# Nanobody substitutions against an MmcQ/YjbR family protein

The target was an MmcQ/YjbR family DNA-binding protein from the Terrabacteria group.

Target sequence: MGADTAAADVPALLERVRAECLALPEATERLSHGSPSFFVRKMFLTWVDDHHGDGNTGFWCAAPPGAQTALLAEDPERFFHPPYVGGRGWLGVRLVLASGRAPDWDEITELIEDAYRTVAPAKLVRALDER

Starting nanobody, numbered sequentially: DVQLVESGGGLVQPGGSLRLSCAASGRAFKYRPTGWFRQAPGKAREFVVAISRSGNTEDAVSLEGRFTISRDNAKNTVYLQINSLRPEDTAVYYCASARVLFVEGFDLEENYLYWGQGTLVTVSS

The two are predicted to dock like this:
């Protein structure tokens, strides 16, 4: 069940993102402006669904230097410059595309982990990397 | 949860060529920059060549273009083609996968999270 010619299963997409975020060392969830958001002391990912009518379903996440620019150039259908945090290099990720192209979950997992690595204290990054 | 295994090393004569492989288990290469490093006997490990997520390559200028990296995402494998081998190319060659999806400084070992155990290339006279 994914994004295809049928309606996307948005609750399942959120549940998968939630599960991957909460599997990371000491990650927590709380609402931020009504949206599920994930923290390791600081926020590293926030879920978005039609934020102020923008039509995007997916998330905004922290990203290492250079990633936003490179990914937007590489796949502008999937990736975008999010409001507010985009100026700090955060990445917008669409999980539901008009084209119906499904997300590559290997890629999404790597993005979530890199978001975490960008924000987390070094001790927790080492804990993740030594798993 | 990522393991890198180099292969293809061996004994070769000067002027010869060799192709090394680096196979990954797990989620591996198609999203992470990958580099080759080498360590000659008695010397510090040094950068050889890397390939970015997008396929752009960067090599050590001192190696005069004799080292070419390529990636086959379907096989989860990265290759190092070594041409015009010289005795000073004798070293253990390591592949390494980046800590994050995008790095500045492909020659900096601290940017690499996963490392193979290495494969020995010996160039004899």

All structures and binding changes here are computational predictions, not experimental observations.

## Arg53→Tyr

The binder's Arg53, in CDR2, formed salt bridges with target Glu74 and Glu107. The binder with Arg53→Tyr was predicted to underperform the starting design. It could not be placed reliably on the target, probably because neutral tyrosine cannot replace those charge pairs.

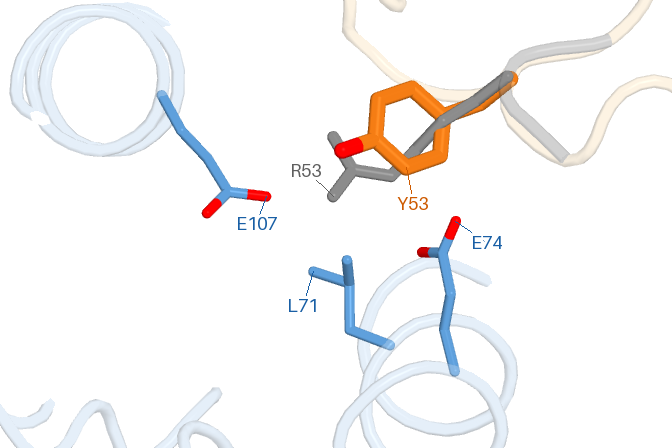
Arg53→Tyr laid onto the earlier pose near target Leu71, Glu74 and Glu107, with the old side chain gray, the new one orange and target residues blue. These views use one predicted model apiece and draw its polar contacts as dashes; some don't hold up in repeat predictions, and the text doesn't count them.

## Leu113→Val

The binder's Leu113, in CDR3, rested against target Asp129. Introducing Leu113→Val kept the predicted affinity about level, so leucine stayed. Valine still reached Asp129, and binder Arg99 gained contact with target Arg117. Leucine's extra length seemed unnecessary.

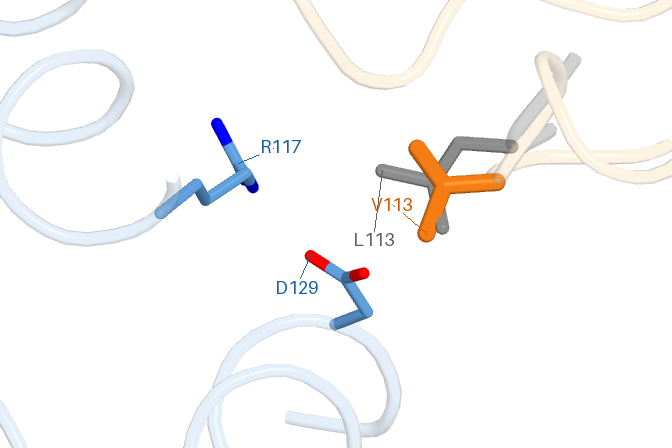
Leu113→Val beside target Arg117 and Asp129.

## Arg27→Lys + Tyr31→Leu

In CDR1, binder Arg27 touched target Thr109 and paired with Glu110 and Glu113, while binder Tyr31 hydrogen-bonded to target Asp104 and lay against Asp106 and Glu107. Following Arg27→Lys + Tyr31→Leu, predicted binding was reduced. No dependable pose emerged. Lysine offers fewer hydrogen-bond donors than arginine and leucine lacks tyrosine's hydroxyl, so either could have been responsible.

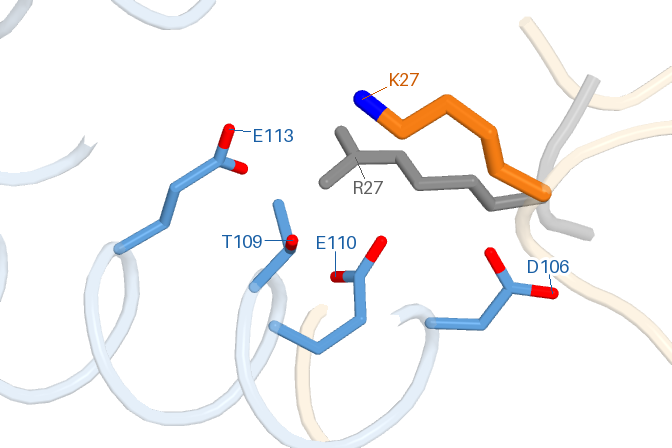
Arg27→Lys near target Thr109, Glu110 and Glu113.

## Leu113→Gly

This mutant removed the binder side chain that touched target Asp129. Leu113→Gly likely made the binder neither tighter nor looser in the model, and was not kept. Glycine made no lasting contact, suggesting that leucine's packing contributed little.

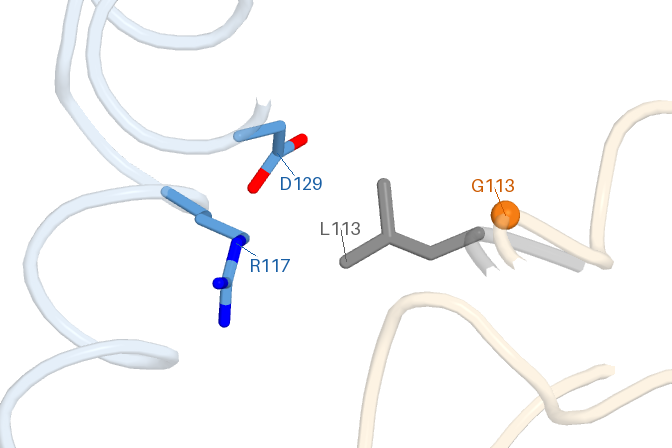
Leu113→Gly near target Arg117 and Asp129.

## Leu101→Arg

The binder's Leu101, in CDR3, nestled against Glu110, Leu111 and Asp114 of a target helix, and its backbone hydrogen-bonded to Asp114. When Leu101→Arg was modeled, the complex was strongly destabilized. Its arrangement became uncertain. Despite the surrounding acids, the spot beside target Leu111 probably suits a compact hydrophobic group better than a long, charged one.

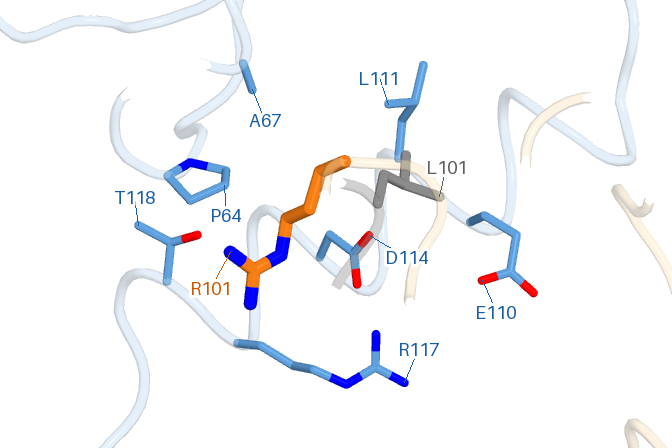
Leu101→Arg among target Glu110, Leu111 and Asp114.

## Arg99→Glu

The binder's Arg99, in CDR3, made a salt bridge with target Asp129. For this binder, Arg99→Glu was predicted to hinder binding severely. The model found no convincing pose, plausibly because an attraction had become a repulsion.

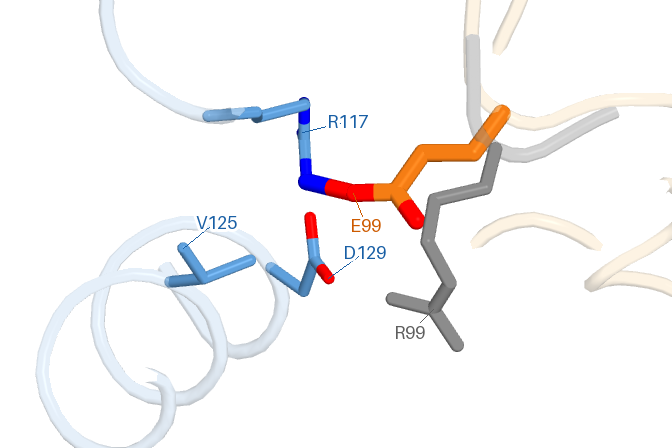
Arg99→Glu near target Arg117 and Asp129.

## Phe102→His

The binder's Phe102, in CDR3, lay on target Ala67, Ala70 and Leu71. The binder with Phe102→His was predicted to outbind the starting design by a wide margin and became the best design so far. Histidine touched target Gly66, Ala67 and Ala70, and binder Ser54 reached target Glu74. A smaller side chain may have fitted this shallow surface more comfortably, though the contacts hardly explain so large a gain.

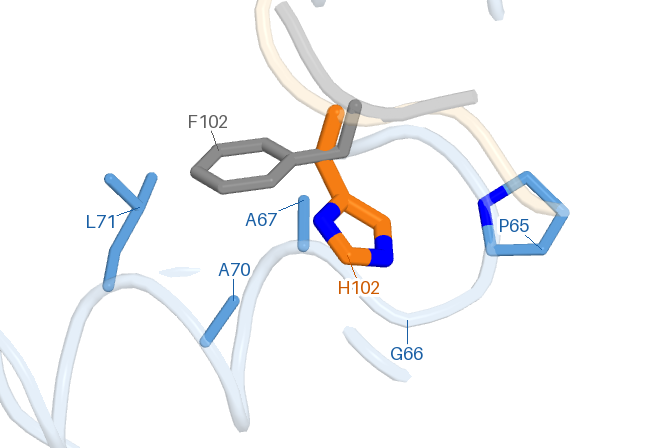
Phe102→His against target Gly66, Ala67, Ala70 and Leu71.

## Arg27→Leu + Leu113→Ile

Binder Arg27 paired with target Glu110 and Glu113, and binder Leu113 touched target Asp129. Introducing Arg27→Leu + Leu113→Ile sharply lowered the predicted affinity relative to the His102 design. No reliable pose remained. Since position 113 had tolerated valine and glycine, losing arginine's charge was the likelier cause, although it was not tested alone.

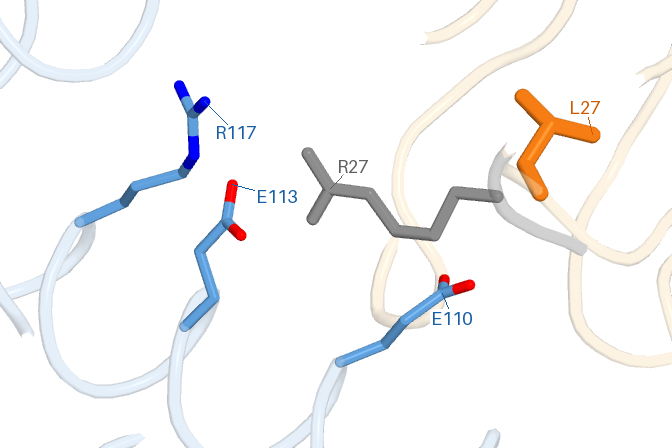
Arg27→Leu near target Glu110, Glu113 and Arg117.

## His102→Met

The binder's His102 sat on target Gly66, Ala67 and Ala70. Following His102→Met, predicted binding was enhanced, and this mutant became the best design so far. Methionine itself held no consistent contact, but the binder shifted. Its Arg99 gained a salt bridge with target Asp114 and a hydrogen bond to that residue's backbone, while its Arg32 moved away from the like-charged target Arg117. These changes may have outweighed lost packing by binder Tyr31 and Ser54.

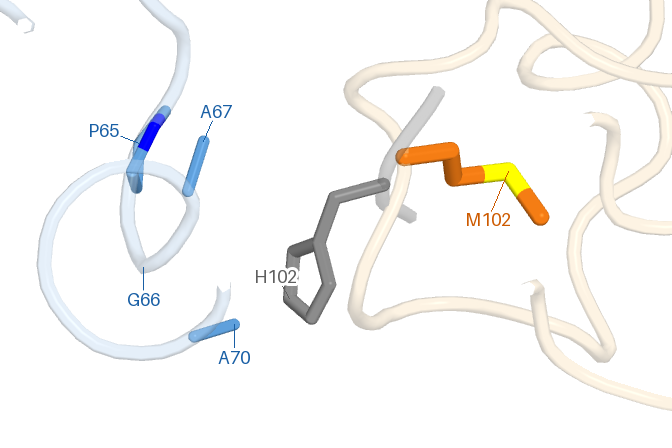
His102→Met near target Gly66, Ala67 and Ala70.

## Glu104→Gln

The binder's Glu104, in CDR3, only grazed target Pro65. Glu104→Gln likely left modeled binding neither tighter nor looser, so glutamate stayed. Glutamine brushed target Pro65 and Gly66. With no charged partner there, neutralizing the side chain apparently mattered little.

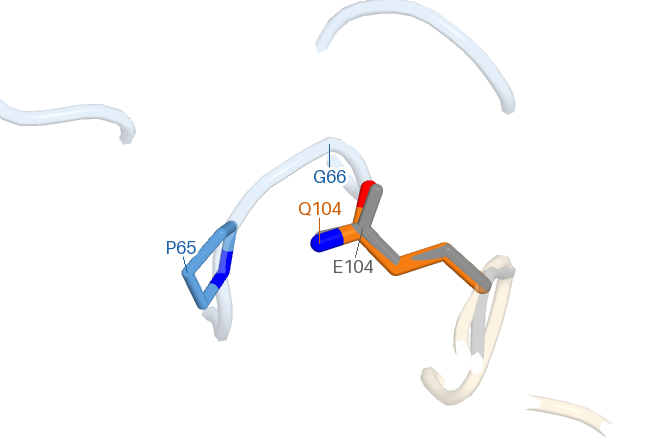
Glu104→Gln beside target Pro65 and Gly66.

## Arg53→Asp

Binder Arg53 now leaned on target Leu71 as well as pairing with Glu74 and Glu107. When Arg53→Asp was modeled, the complex was greatly destabilized relative to the Met102 design. The pose was again unresolved. Aspartate would face two target acids, and together with the tyrosine mutant this pointed to a need for positive charge.

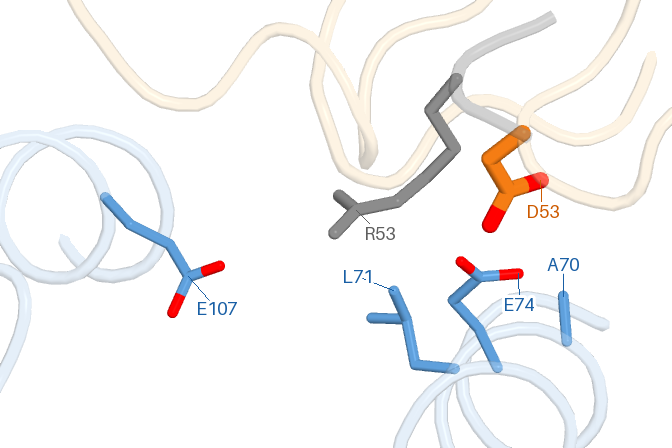
Arg53→Asp near target Leu71, Glu74 and Glu107.

## Leu113→Tyr

In the Met102 design, binder Leu113 made only glancing contact with target Arg117 and Asp129. For this binder, Leu113→Tyr was predicted to hinder binding. Tyrosine found no stable partner. Binder Arg99 gave up its bonds to target Asp114 and Thr118, pairing with Asp129 and approaching the positive Arg117. The bulky ring may have disturbed Arg99 indirectly.

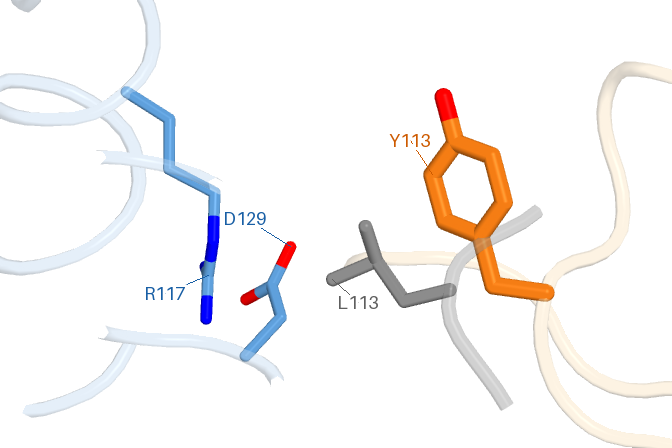
Leu113→Tyr near target Arg117 and Asp129.

## Val100→Phe + Met102→Ile

In CDR3, binder Val100 touched target Glu110 and Leu111 and made a backbone hydrogen bond to Asp114, while binder Met102 had no regular partner. The binder with Val100→Phe + Met102→Ile was predicted to outbind the best design so far, and replaced it.

The pose shifted, setting Phe100 against target Pro64, Asp114 and Arg117, and Ile102 against target Ala67, Ala70 and Leu71. Binder Tyr31 gained packing, whereas binder Arg27 lost some and approached target Arg117. Filling both patches probably helped, but neither substitution could be credited alone.

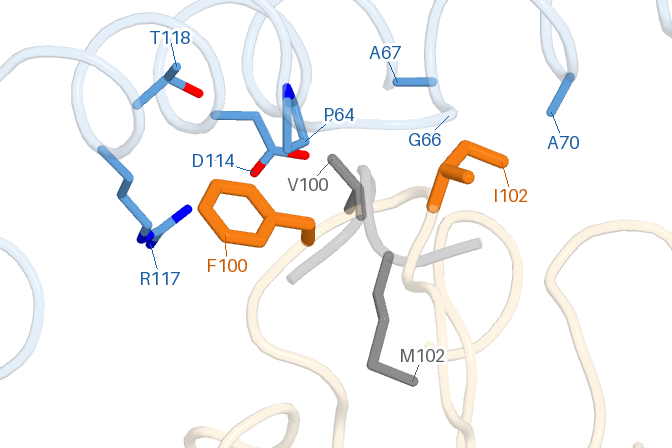
Val100→Phe + Met102→Ile, with the old binder laid onto the new pose, near target Pro64, Ala67, Ala70, Asp114 and Arg117.

## Glu58→Asp + Glu104→Gln

Binder Glu58, in CDR2, had no persistent target contact, and binder Glu104 rested on target Pro65. Introducing Glu58→Asp + Glu104→Gln kept the predicted affinity about the same, and neither was retained. Asp58 remained unengaged and Gln104 still met Pro65, so the interface had little reason to change.

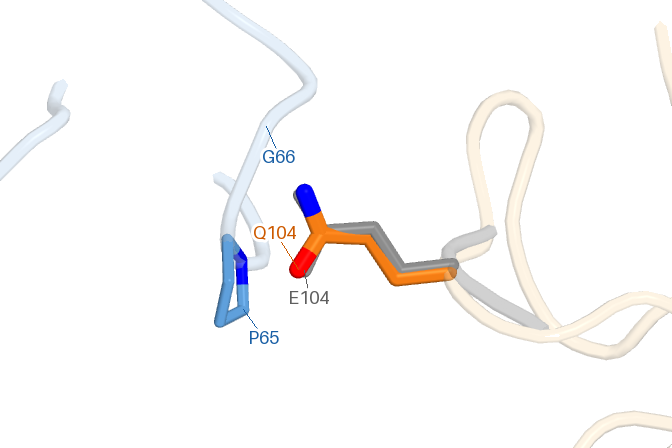
Glu104→Gln, from the double mutant, beside target Pro65 and Gly66.

## Arg99→Asn

In the best design so far, binder Arg99 paired with target Asp129. Following Arg99→Asn, predicted binding was greatly reduced. Asparagine merely skimmed target Asp114 and Arg117. The binder shifted, and despite some new contacts its Ile102 left target Ala67 and Ala70. With a neutral replacement faring badly as glutamate had, arginine's charge and reach both seemed important.

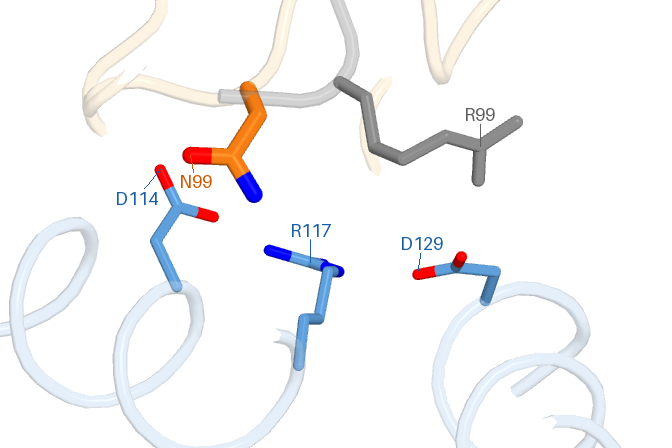
Arg99→Asn near target Asp114, Arg117 and Asp129.

## Glu104→Gln with Phe100 and Ile102

Binder Glu104, resting on target Pro65, was next changed on its own. Glu104→Gln likely gave neither a tighter nor a looser modeled complex, and was not adopted. Glutamine preserved the contact, which apparently did not depend on charge.

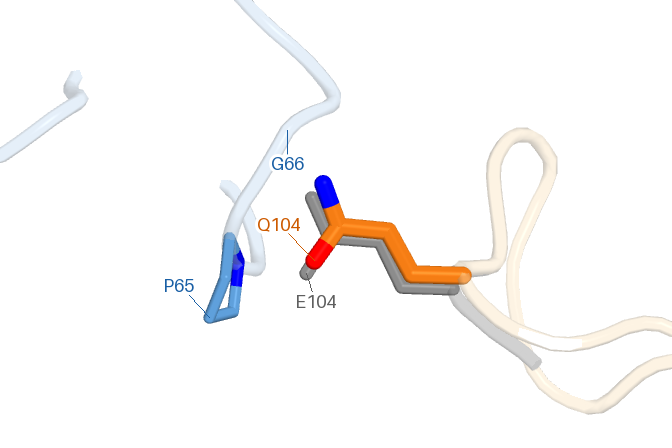
Glu104→Gln next to target Pro65 and Gly66.

## Ile102→Leu

The binder's Ile102 covered target Ala67, Ala70 and Leu71. When Ile102→Leu was modeled, the complex was destabilized. Leucine did not hold the patch, and in the shifted pose binder Tyr31 lost packing on target Asp104, Asp106 and Glu110, although binder Arg27 and Arg99 gained contacts. Because the two residues are isomers, shape probably mattered more than hydrophobicity.

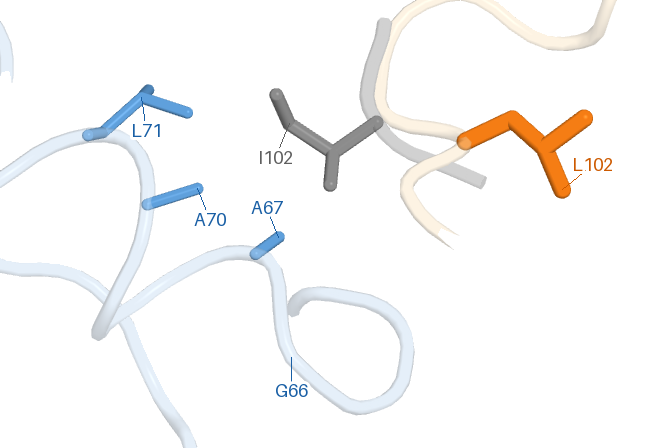
Ile102→Leu near target Ala67, Ala70 and Leu71.

## Phe100→Leu

The binder's Phe100 lay against target Pro64, Asp114 and Arg117. For this binder, Phe100→Leu was predicted to hinder binding. The pose moved, taking leucine to target Glu107, Glu110 and Leu111 with a backbone hydrogen bond to Asp114, much as valine had sat in the Met102 design. Binder Tyr31 lost contact with target Asp106 and Glu110. The flat ring may have held the loop beside Pro64 and Arg117 better than leucine could.

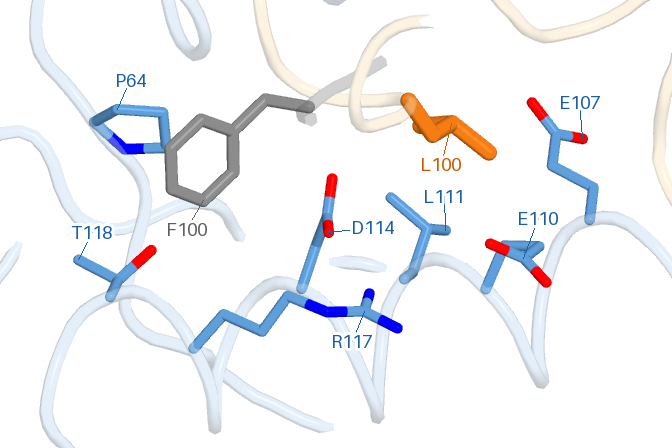
Phe100→Leu among target Pro64, Glu110, Leu111, Asp114 and Arg117.

## What the predictions favor

The best design overall carried Val100→Phe + Phe102→Ile. It had a confidently modeled interface and was predicted to bind far better than the starting nanobody.

Final sequence: DVQLVESGGGLVQPGGSLRLSCAASGRAFKYRPTGWFRQAPGKAREFVVAISRSGNTEDAVSLEGRFTISRDNAKNTVYLQINSLRPEDTAVYYCASARFLIVEGFDLEENYLYWGQGTLVTVSS

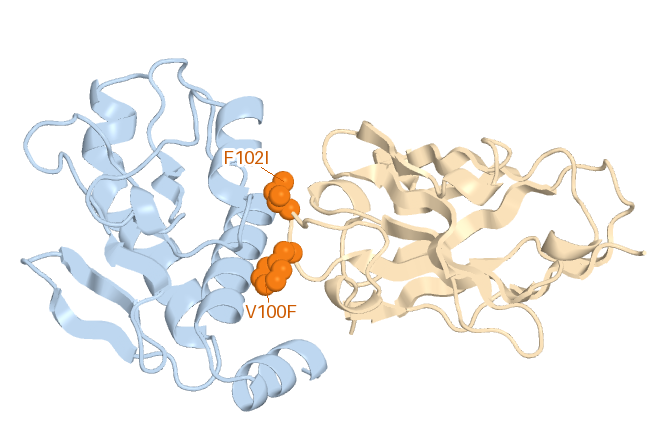
The final complex, with the target pale blue, the binder pale orange and side chains that differ from the start as orange spheres.

The predictions favor a nonpolar CDR3 center flanked by arginines that meet the target's acids. Binder position 100 preferred phenylalanine to leucine beside target Pro64 and Arg117, and position 101 preferred leucine to arginine against target Leu111. At 102, isoleucine suited the target's Ala67, Ala70 and Leu71 patch alongside Phe100. Histidine and then methionine had also brought predicted gains there, so this position seems to act partly through the pose.

Binder Arg53, facing target Glu74 and Glu107, and Arg99, facing target Asp129, are best kept, since neutral and acidic replacements all weakened predicted binding. Binder Arg32 paired with target Glu110 and Asp114 but was never varied. Binder Tyr31 hydrogen-bonded to target Asp104, while binder Arg27 ended near target Arg117 without its original salt bridges. Both were changed only in double mutants, so the case for keeping them is less certain.

Conservative substitutions at binder positions 58 and 104, and smaller residues at 113, made little predicted difference. The predictions argue against tyrosine at 113, leucine at 100 or 102, arginine at 101 and, especially, acids in place of Arg53 or Arg99.